Mutations at the interface of a minibinder designed against TsaE

The target is the tRNA threonylcarbamoyladenosine biosynthesis protein TsaE from Cytophagales.

Target sequence: MMLHFQRLDELDTVAHQLLAEGRQHRVWLFEGDMGAGKTTLIKALCRALGVVSMVQSPTFSIVNEYTTHEGRPVYHFDCYRLRNEAEALDIGMEEYFDSGNYCLVEWPQRVAALWPATYYQIDIMADVDGRRTVKTQLVG

Starting binder sequence: DEFPRERRAARERVVERMRELDALYDAGRITEEEHRRELLAADREYNRQYRRLWERHLAEEAAR

Predicted complex (target, then binder):
Amino acid sequence: MMLHFQRLDELDTVAHQLLAEGRQHRVWLFEGDMGAGKTTLIKALCRALGVVSMVQSPTFSIVNEYTTHEGRPVYHFDCYRLRNEAEALDIGMEEYFDSGNYCLVEWPQRVAALWPATYYQIDIMADVDGRRTVKTQLVG
Amino acid sequence: DEFPRERRAARERVVERMRELDALYDAGRITEEEHRRELLAADREYNRQYRRLWERHLAEEAAR
């Protein structure tokens, strides 16, 4: 699927479209340039999932756990903070990916050896005029 | 379709580059600051390659 947005007020619509396509895939891999809007889109996705806590990039850990109003966890990873792939194993990243709960993964190439057989690929690109293009692929 | 294959090849290259940088850091051959800077540079290069592949793919689809 390919989606576009220019304004931040379009993000909730984009998030609902992504969920409509990808809700059966629980590991979501986000790729795109720094500043393309990956974390901003993840905030919108967390709102659409019913997360009631503050969403921001993990600052002191590799993973943030959020809770929905229904009491379900949502896991948000920033793999840039990993020292190496061995650290991903030390924190039990495979267990998160196998949990059946949403895992929203930034910098997924840092953990390419740990990618599950099924995942939702999300690419975000910024155009020179500030328009964003979101390209998606269901894998597995 | 060539785009998924070319994307996979570009991703394999950046993964290998990042593993090289991790090994240099673990061996003490680069600083933490150099490690972070080089990881960001590798990510930027990967995203530039992806953008070129993507733009070419859109142009080819439009020509069909």
């Amino acid at each position: 699927m390919m989606l576009h947005f220019q304004r931040l007020d379009e993000l909730d619509t984009v998030a609902h479209q992504l969920l409509a396509e990808g809700r059966q895939h629980r590991v979501w891999l986000f790729e795109g340039d720094m500043g393309a809007g990956k974390t901003t889109l993840i905030k919108a996705l967390c709102r659409a999932l019913g997360v009631v806590s503050m969403v921001q990039s993990p600052t002191f850990s590799i993973v943030n756990e959020y809770t929905t109003h229904e009491g379900r966890p949502v896991y948000h990873f920033d793999c840039y903070r990993l020292r190496n792939e061995a650290e991903a194993l030390d924190i039990g990243m495979e267990e998160y990916f196998d949990s059946g709960n949403y895992c929203l993964v930034e910098w997924p190439q840092r953990v390419a050896a740990l990618w599950p057989a099924t995942y939702y690929q999300i690419d975000i690109m910024a155009d020179v005029d500030g328009r964003r293009t979101v390209k998606t692929q269901l894998v597995g | 379709d060539e785009f998924p294959r070319e994307r996979r090849a570009a991703r394999e290259r950046v993964v290998e580059r990042m593993r090289e940088l991790d090994a240099l850091y673990d061996a003490g051959r680069i600083t933490e600051e150099e490690h972070r800077r080089e990881l960001l540079a590798a990510d930027r290069e990967y995203n530039r390659q992806y953008r070129r592949l993507w733009e070419r793919h859109l142009a080819e689809e439009a020509a069909r």

None of these binders has been made or assayed, and all structures and binding effects are predictions.

The first design carries Tyr50→Arg in the binder's second helix, where the tyrosine hydrogen-bonds to target Asp123 and lies against Met125. Predicted binding is stronger, and this design replaces the starting binder as the reference. The arginine forms a salt bridge with target Asp123, hydrogen-bonds to the Ile124 backbone and touches Glu31 and Met125. A positive charge probably suits this acidic patch, although new contacts from binder Asp1 and Phe3 may also help.

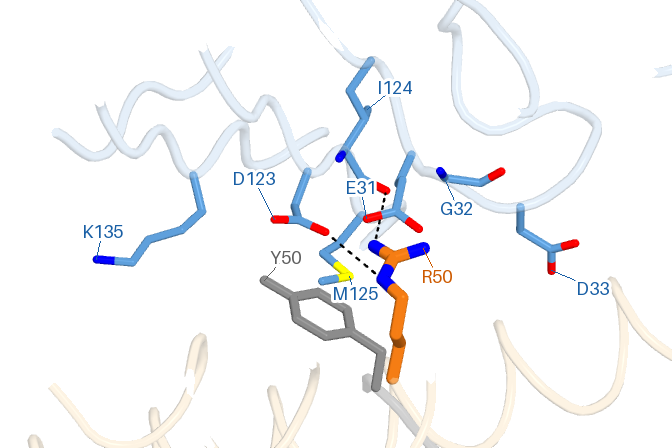
Tyr50→Arg, with the old side chain gray, the new one orange and target residues, including Glu31, Asp123 and Met125, blue. Dashes in these pictures mark polar contacts in a single prediction; some don't hold up in repeat predictions, and the text doesn't count them.

In the first helix, Arg11→Gln replaces a residue that pairs with target Glu31, hydrogen-bonds to Gln121 and rests on Trp115. Computed binding is about the same, and the reference stands. Glutamine retains the Trp115 contact and hydrogen-bonds to Glu31, suggesting that a charge is not essential here.

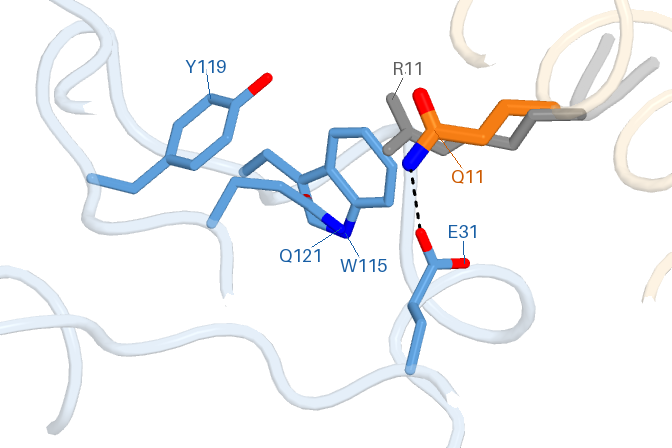
Arg11→Gln near target Glu31, Trp115 and Gln121.

Leu39→Glu changes a second-helix leucine lying against target Arg110. The calculation strongly disfavors it. Glutamate does form a salt bridge with Arg110, but this may not repay the loss of nonpolar packing and the cost of stripping water from a carboxylate. Binder Arg7 also loses its bridge to target Glu31.

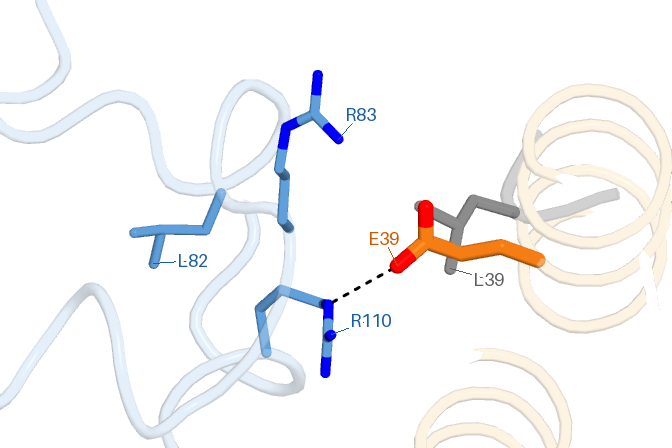
Leu39→Glu beside target Leu82, Arg83 and Arg110.

Tyr46→Glu replaces a second-helix ring that leans on target Glu31 and hydrogen-bonds to it. The modelled interface deteriorates. The glutamate finds a hydrogen bond to target Gln109 but sits close to Glu31, where repulsion between like charges is a likely penalty.

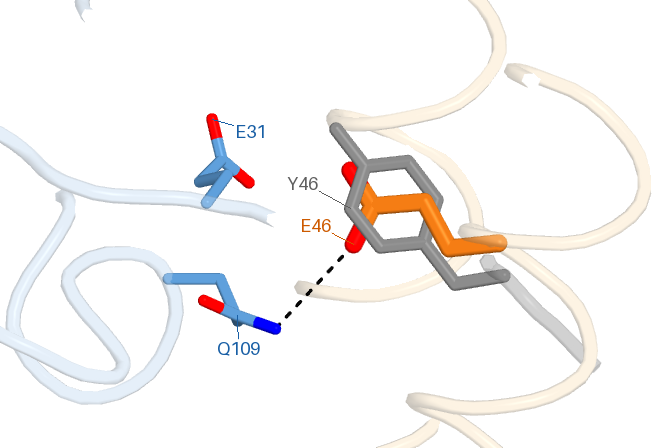
Tyr46→Glu with target Glu31 and Gln109.

Asp22→Val + Arg36→Val alters both helices. The aspartate pairs with target Arg110 and touches Asn84, while the arginine hydrogen-bonds to the target backbone at Tyr80 and Leu82. Predicted binding is much weaker. Val22 and Val36 touch target Asn84 and Arg83, respectively, but cannot replace the polar bonds. Either loss could be responsible.

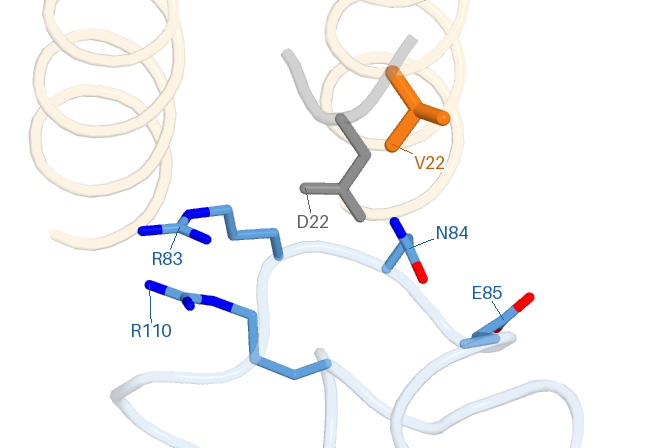
Asp22→Val near target Asn84 and Arg110.

Asp26→Glu lengthens a first-helix side chain that hydrogen-bonds to target Asn84. The calculation shows no clear preference, so aspartate stays. Glutamate makes the same bond, and the extra length appears to be tolerated.

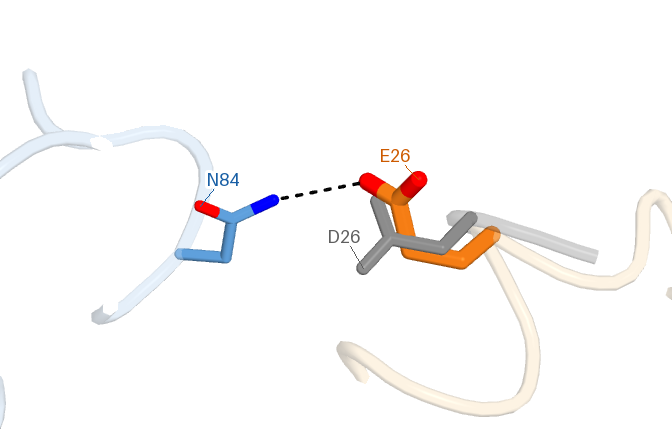
Asp26→Glu beside target Asn84.

The next design combines Asp43→Thr + Arg50→Leu in the second helix. Asp43 contacts target Trp107 and hydrogen-bonds to Gln109, and Arg50 supplies the bridge to target Asp123. Computed binding goes down. Threonine still touches Trp107 and leucine touches target Met125, but the polar bonds at both positions disappear. That probably explains the decline, though the share of each mutation is unknown.

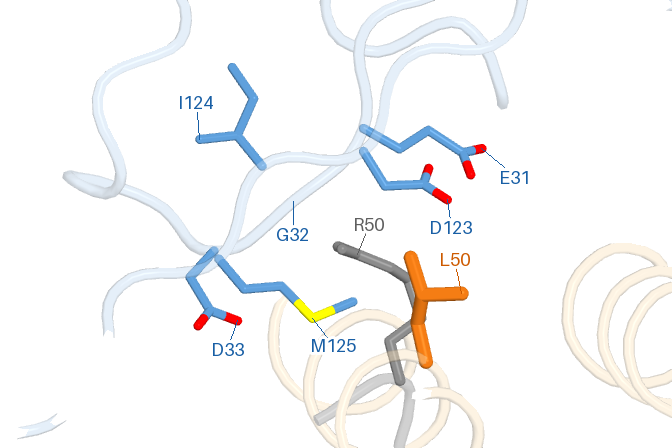
Arg50→Leu near target Glu31, Asp123 and Met125.

Asp1→Lys + Tyr46→Phe reverses the terminal charge paired with target Lys135 and removes the hydroxyl bonded to target Glu31. This design is expected to be a weaker binder. Lys1 has no stable partner, while Phe46 keeps the ring contact without the hydrogen bond. Either missing interaction may matter.

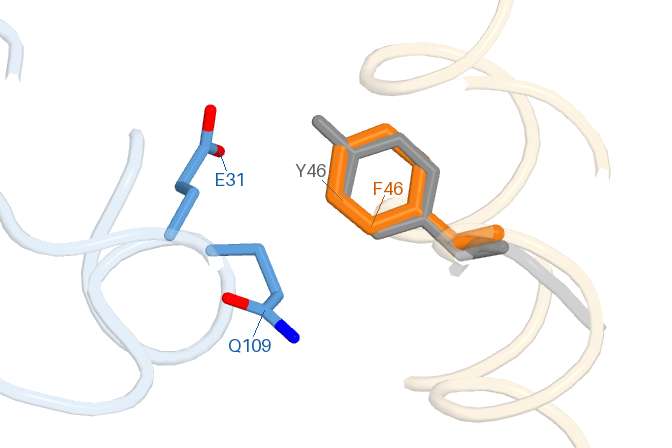
Tyr46→Phe with target Glu31 and Gln109.

Phe3→Glu + Leu39→Trp changes a first-helix ring resting on target Asp123, Met125 and Lys135, together with the leucine beside target Arg110. Predicted binding is far weaker. The binder can no longer be placed reliably, so its contacts cannot be read. An acid near Asp123 and excess bulk near Arg110 are both plausible causes.

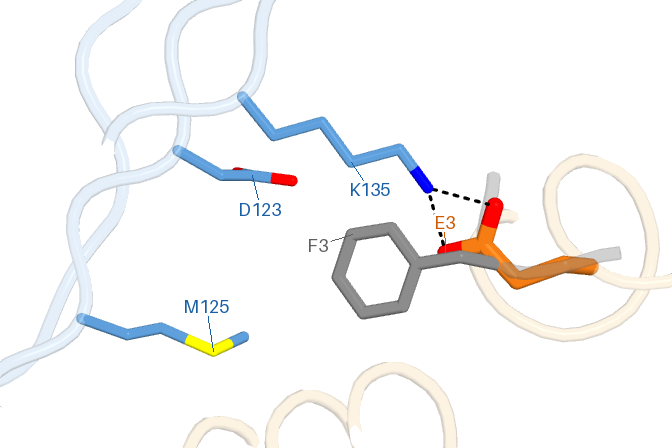
Phe3→Glu with target Asp123, Met125 and Lys135.

In Leu40→Ile + Tyr46→His, the original second-helix leucine touches target Tyr80 and Trp107, and the tyrosine engages target Glu31. The pair is disfavored by the calculation. Isoleucine loses Trp107, and histidine hydrogen-bonds to Glu31 without lying against it. Reduced packing at either site may be the cause.

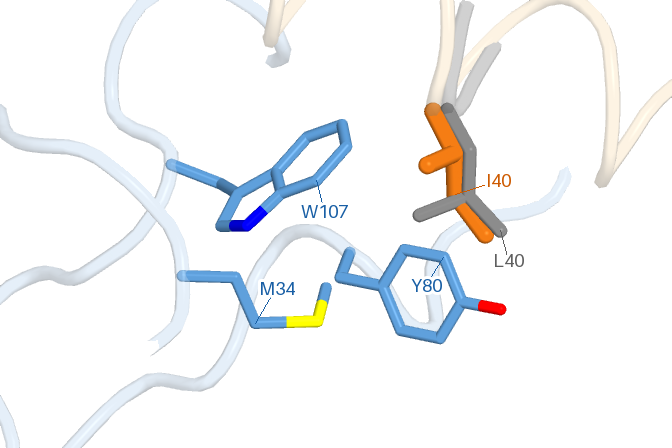
Leu40→Ile near target Met34, Tyr80 and Trp107.

Arg8→Asn + Arg51→Asp replaces a first-helix arginine with no lasting target contact and a second-helix arginine bonded to target Asp127 and the Ala126 backbone. Computed binding goes up, and both mutations join Arg50 in the new reference. Asn8 remains unengaged, while Asp51 gives up those bonds and lies against target Met125. The contacts do not readily explain the gain, and neither mutation can be credited alone.

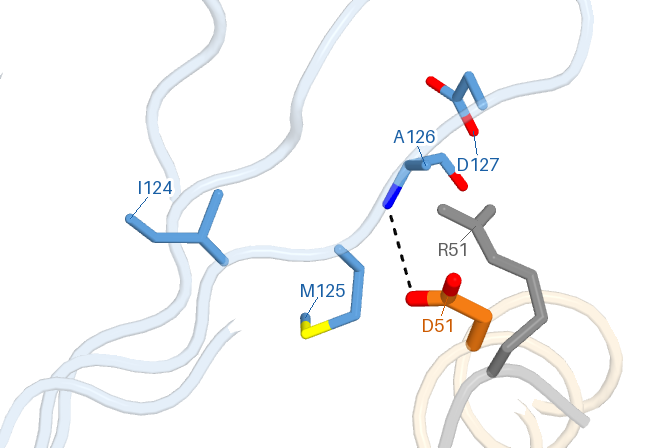
Arg51→Asp beside target Met125, Ala126 and Asp127.

Arg44→His changes a second-helix residue that only grazes target Asp33. Predicted binding is essentially unchanged, and the mutation is not kept. Histidine contacts and hydrogen-bonds to Asp33, perhaps merely replacing bonds to water.

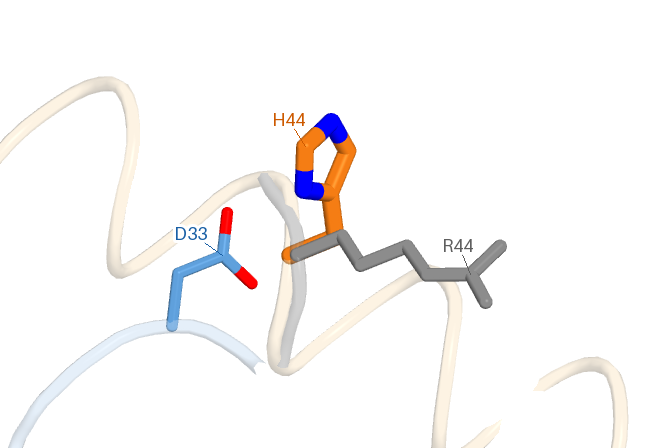
Arg44→His with target Asp33.

Pro4→Gln + Asp22→Tyr alters the first helix where proline touches target Gln137 and aspartate pairs with target Arg110. The result is expected to bind more weakly. Gln4 adds a contact with target Lys135, and Tyr22 spreads over target Arg83, Asn84 and Glu85 while bonding to the Arg110 backbone. These gains may not offset the lost Asp22 bridge and the reduced packing of binder Val14, Val15 and Met18, even though binder Asp43 now pairs with Arg110.

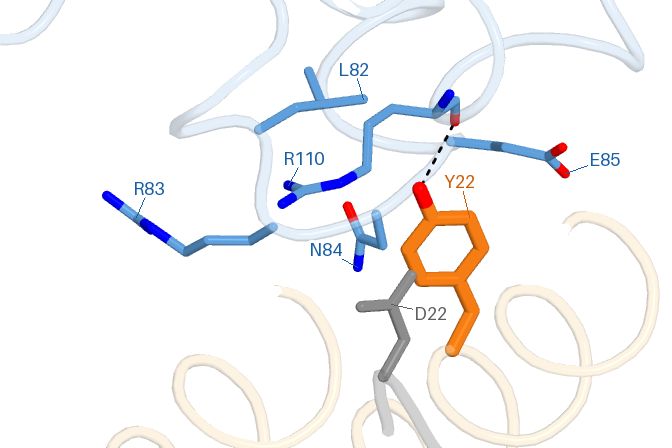
Asp22→Tyr among target Arg83, Asn84, Glu85 and Arg110.

Met18→Phe + Leu53→Ala changes a first-helix methionine set against target Trp107, Gln109 and Arg110, plus a second-helix leucine with no stable target partner. Computed binding holds level, leaving the reference in place. Phenylalanine reaches the same residues, suggesting that either hydrophobic side chain fits.

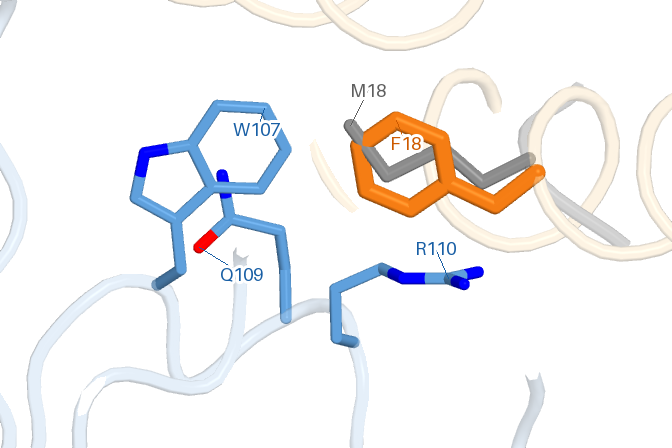
Met18→Phe against target Trp107, Gln109 and Arg110.

Asp26→Thr removes a charge that, in the current reference, only brushes target Asn84. The modelled interface neither improves nor deteriorates appreciably, and aspartate is retained. Threonine's contact is equally marginal, consistent with a peripheral position.

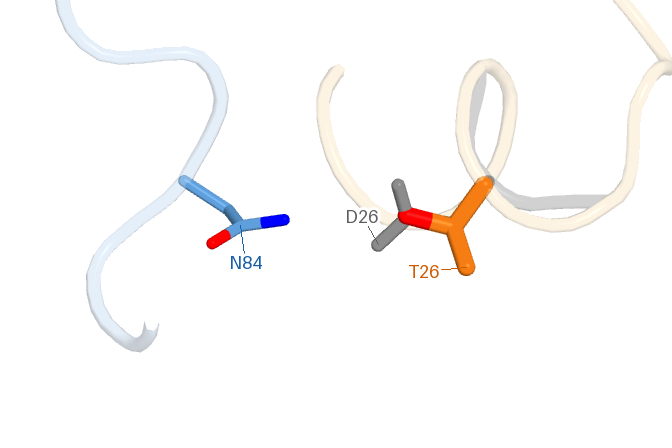
Asp26→Thr near target Asn84.

Arg11→Lys keeps the positive charge at the position contacting target Glu31, Trp115 and Gln121. Computed binding falls sharply. Lysine preserves the salt bridge, the hydrogen bond and the Trp115 contact, losing only packing against Glu31. Glutamine also lacks that packing and is tolerated in the earlier reference, so the contacts do not explain this result.

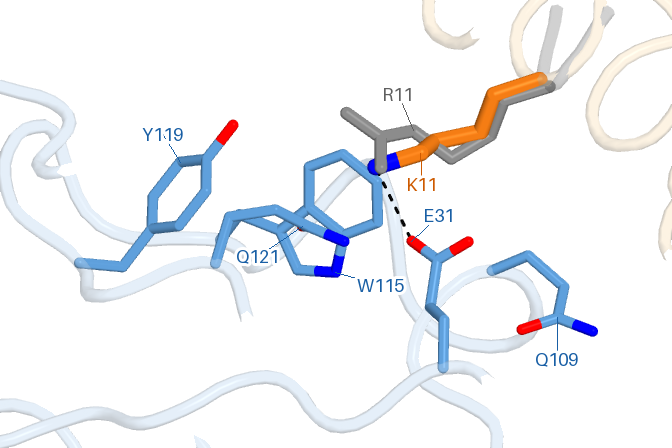
Arg11→Lys near target Glu31, Trp115 and Gln121.

Arg44→Lys makes the same exchange at the residue skimming target Asp33. Predicted binding is about equal, and the reference stays. Lysine forms a salt bridge with Asp33, but as with histidine, a closer contact here seems to add little.

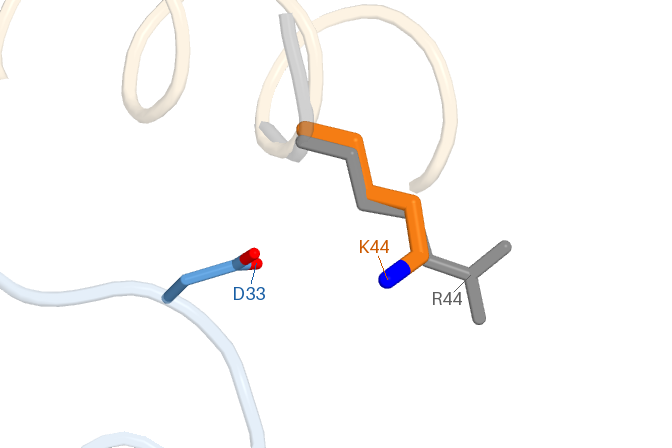
Arg44→Lys beside target Asp33.

Phe3→Arg replaces the ring lying across target Asp123, Met125 and Lys135. The modelled interface deteriorates. Arginine finds no lasting partner, and contacts shift along both helices. This patch probably suits a nonpolar ring better than a flexible, charged side chain.

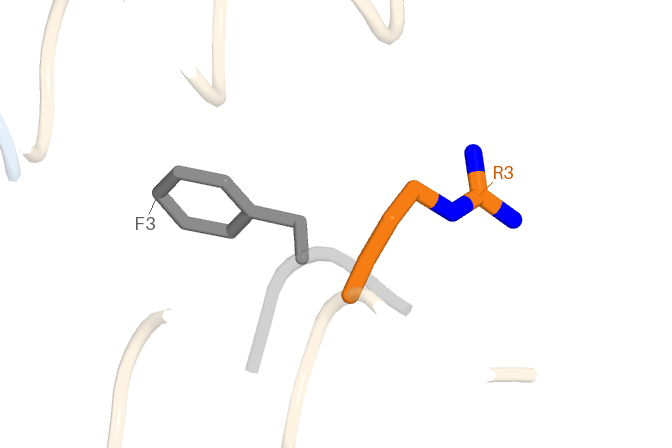
Phe3→Arg, with the old binder overlaid on the new pose and no target residue near enough to draw.

The best design overall carries Arg8→Asn + Tyr50→Arg + Arg51→Asp. Its predicted binding is much stronger than that of the starting binder, and its interface is modelled with confidence.

Final binder sequence: DEFPRERNAARERVVERMRELDALYDAGRITEEEHRRELLAADREYNRQRDRLWERHLAEEAAR

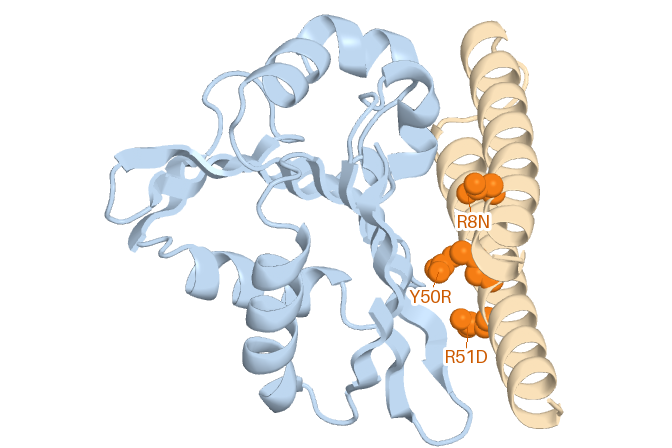
The final complex, with the target pale blue, the binder pale orange and the side chains of binder Asn8, Arg50 and Asp51 as orange spheres.

Against this target, the predictions favor two helices that combine nonpolar packing with well-placed polar groups. At the acidic patch of target Glu31 and Asp123, they favor arginine at binder position 50, the only gain traced to a single mutation, and tyrosine at 46. Position 11 accepts arginine or glutamine. Binder Met18, Leu39 and Leu40 cover the region of target Trp107 and Arg110, with phenylalanine apparently acceptable at 18. Binder Phe3 and the unvaried Trp54 lay rings against target Met125 and Lys135. Aspartates at binder positions 22 and 43 appear useful for bonding to target Arg110 and Gln109, although the evidence, as for Asn8 and Asp51, comes only from paired mutations.

The predictions disfavor charged replacements for binder Phe3 or Leu39, an acid at 46 and lysine at 11. Positions 26 and 44 tolerate the substitutions tried without computed benefit, and an added salt bridge does not by itself ensure stronger predicted binding.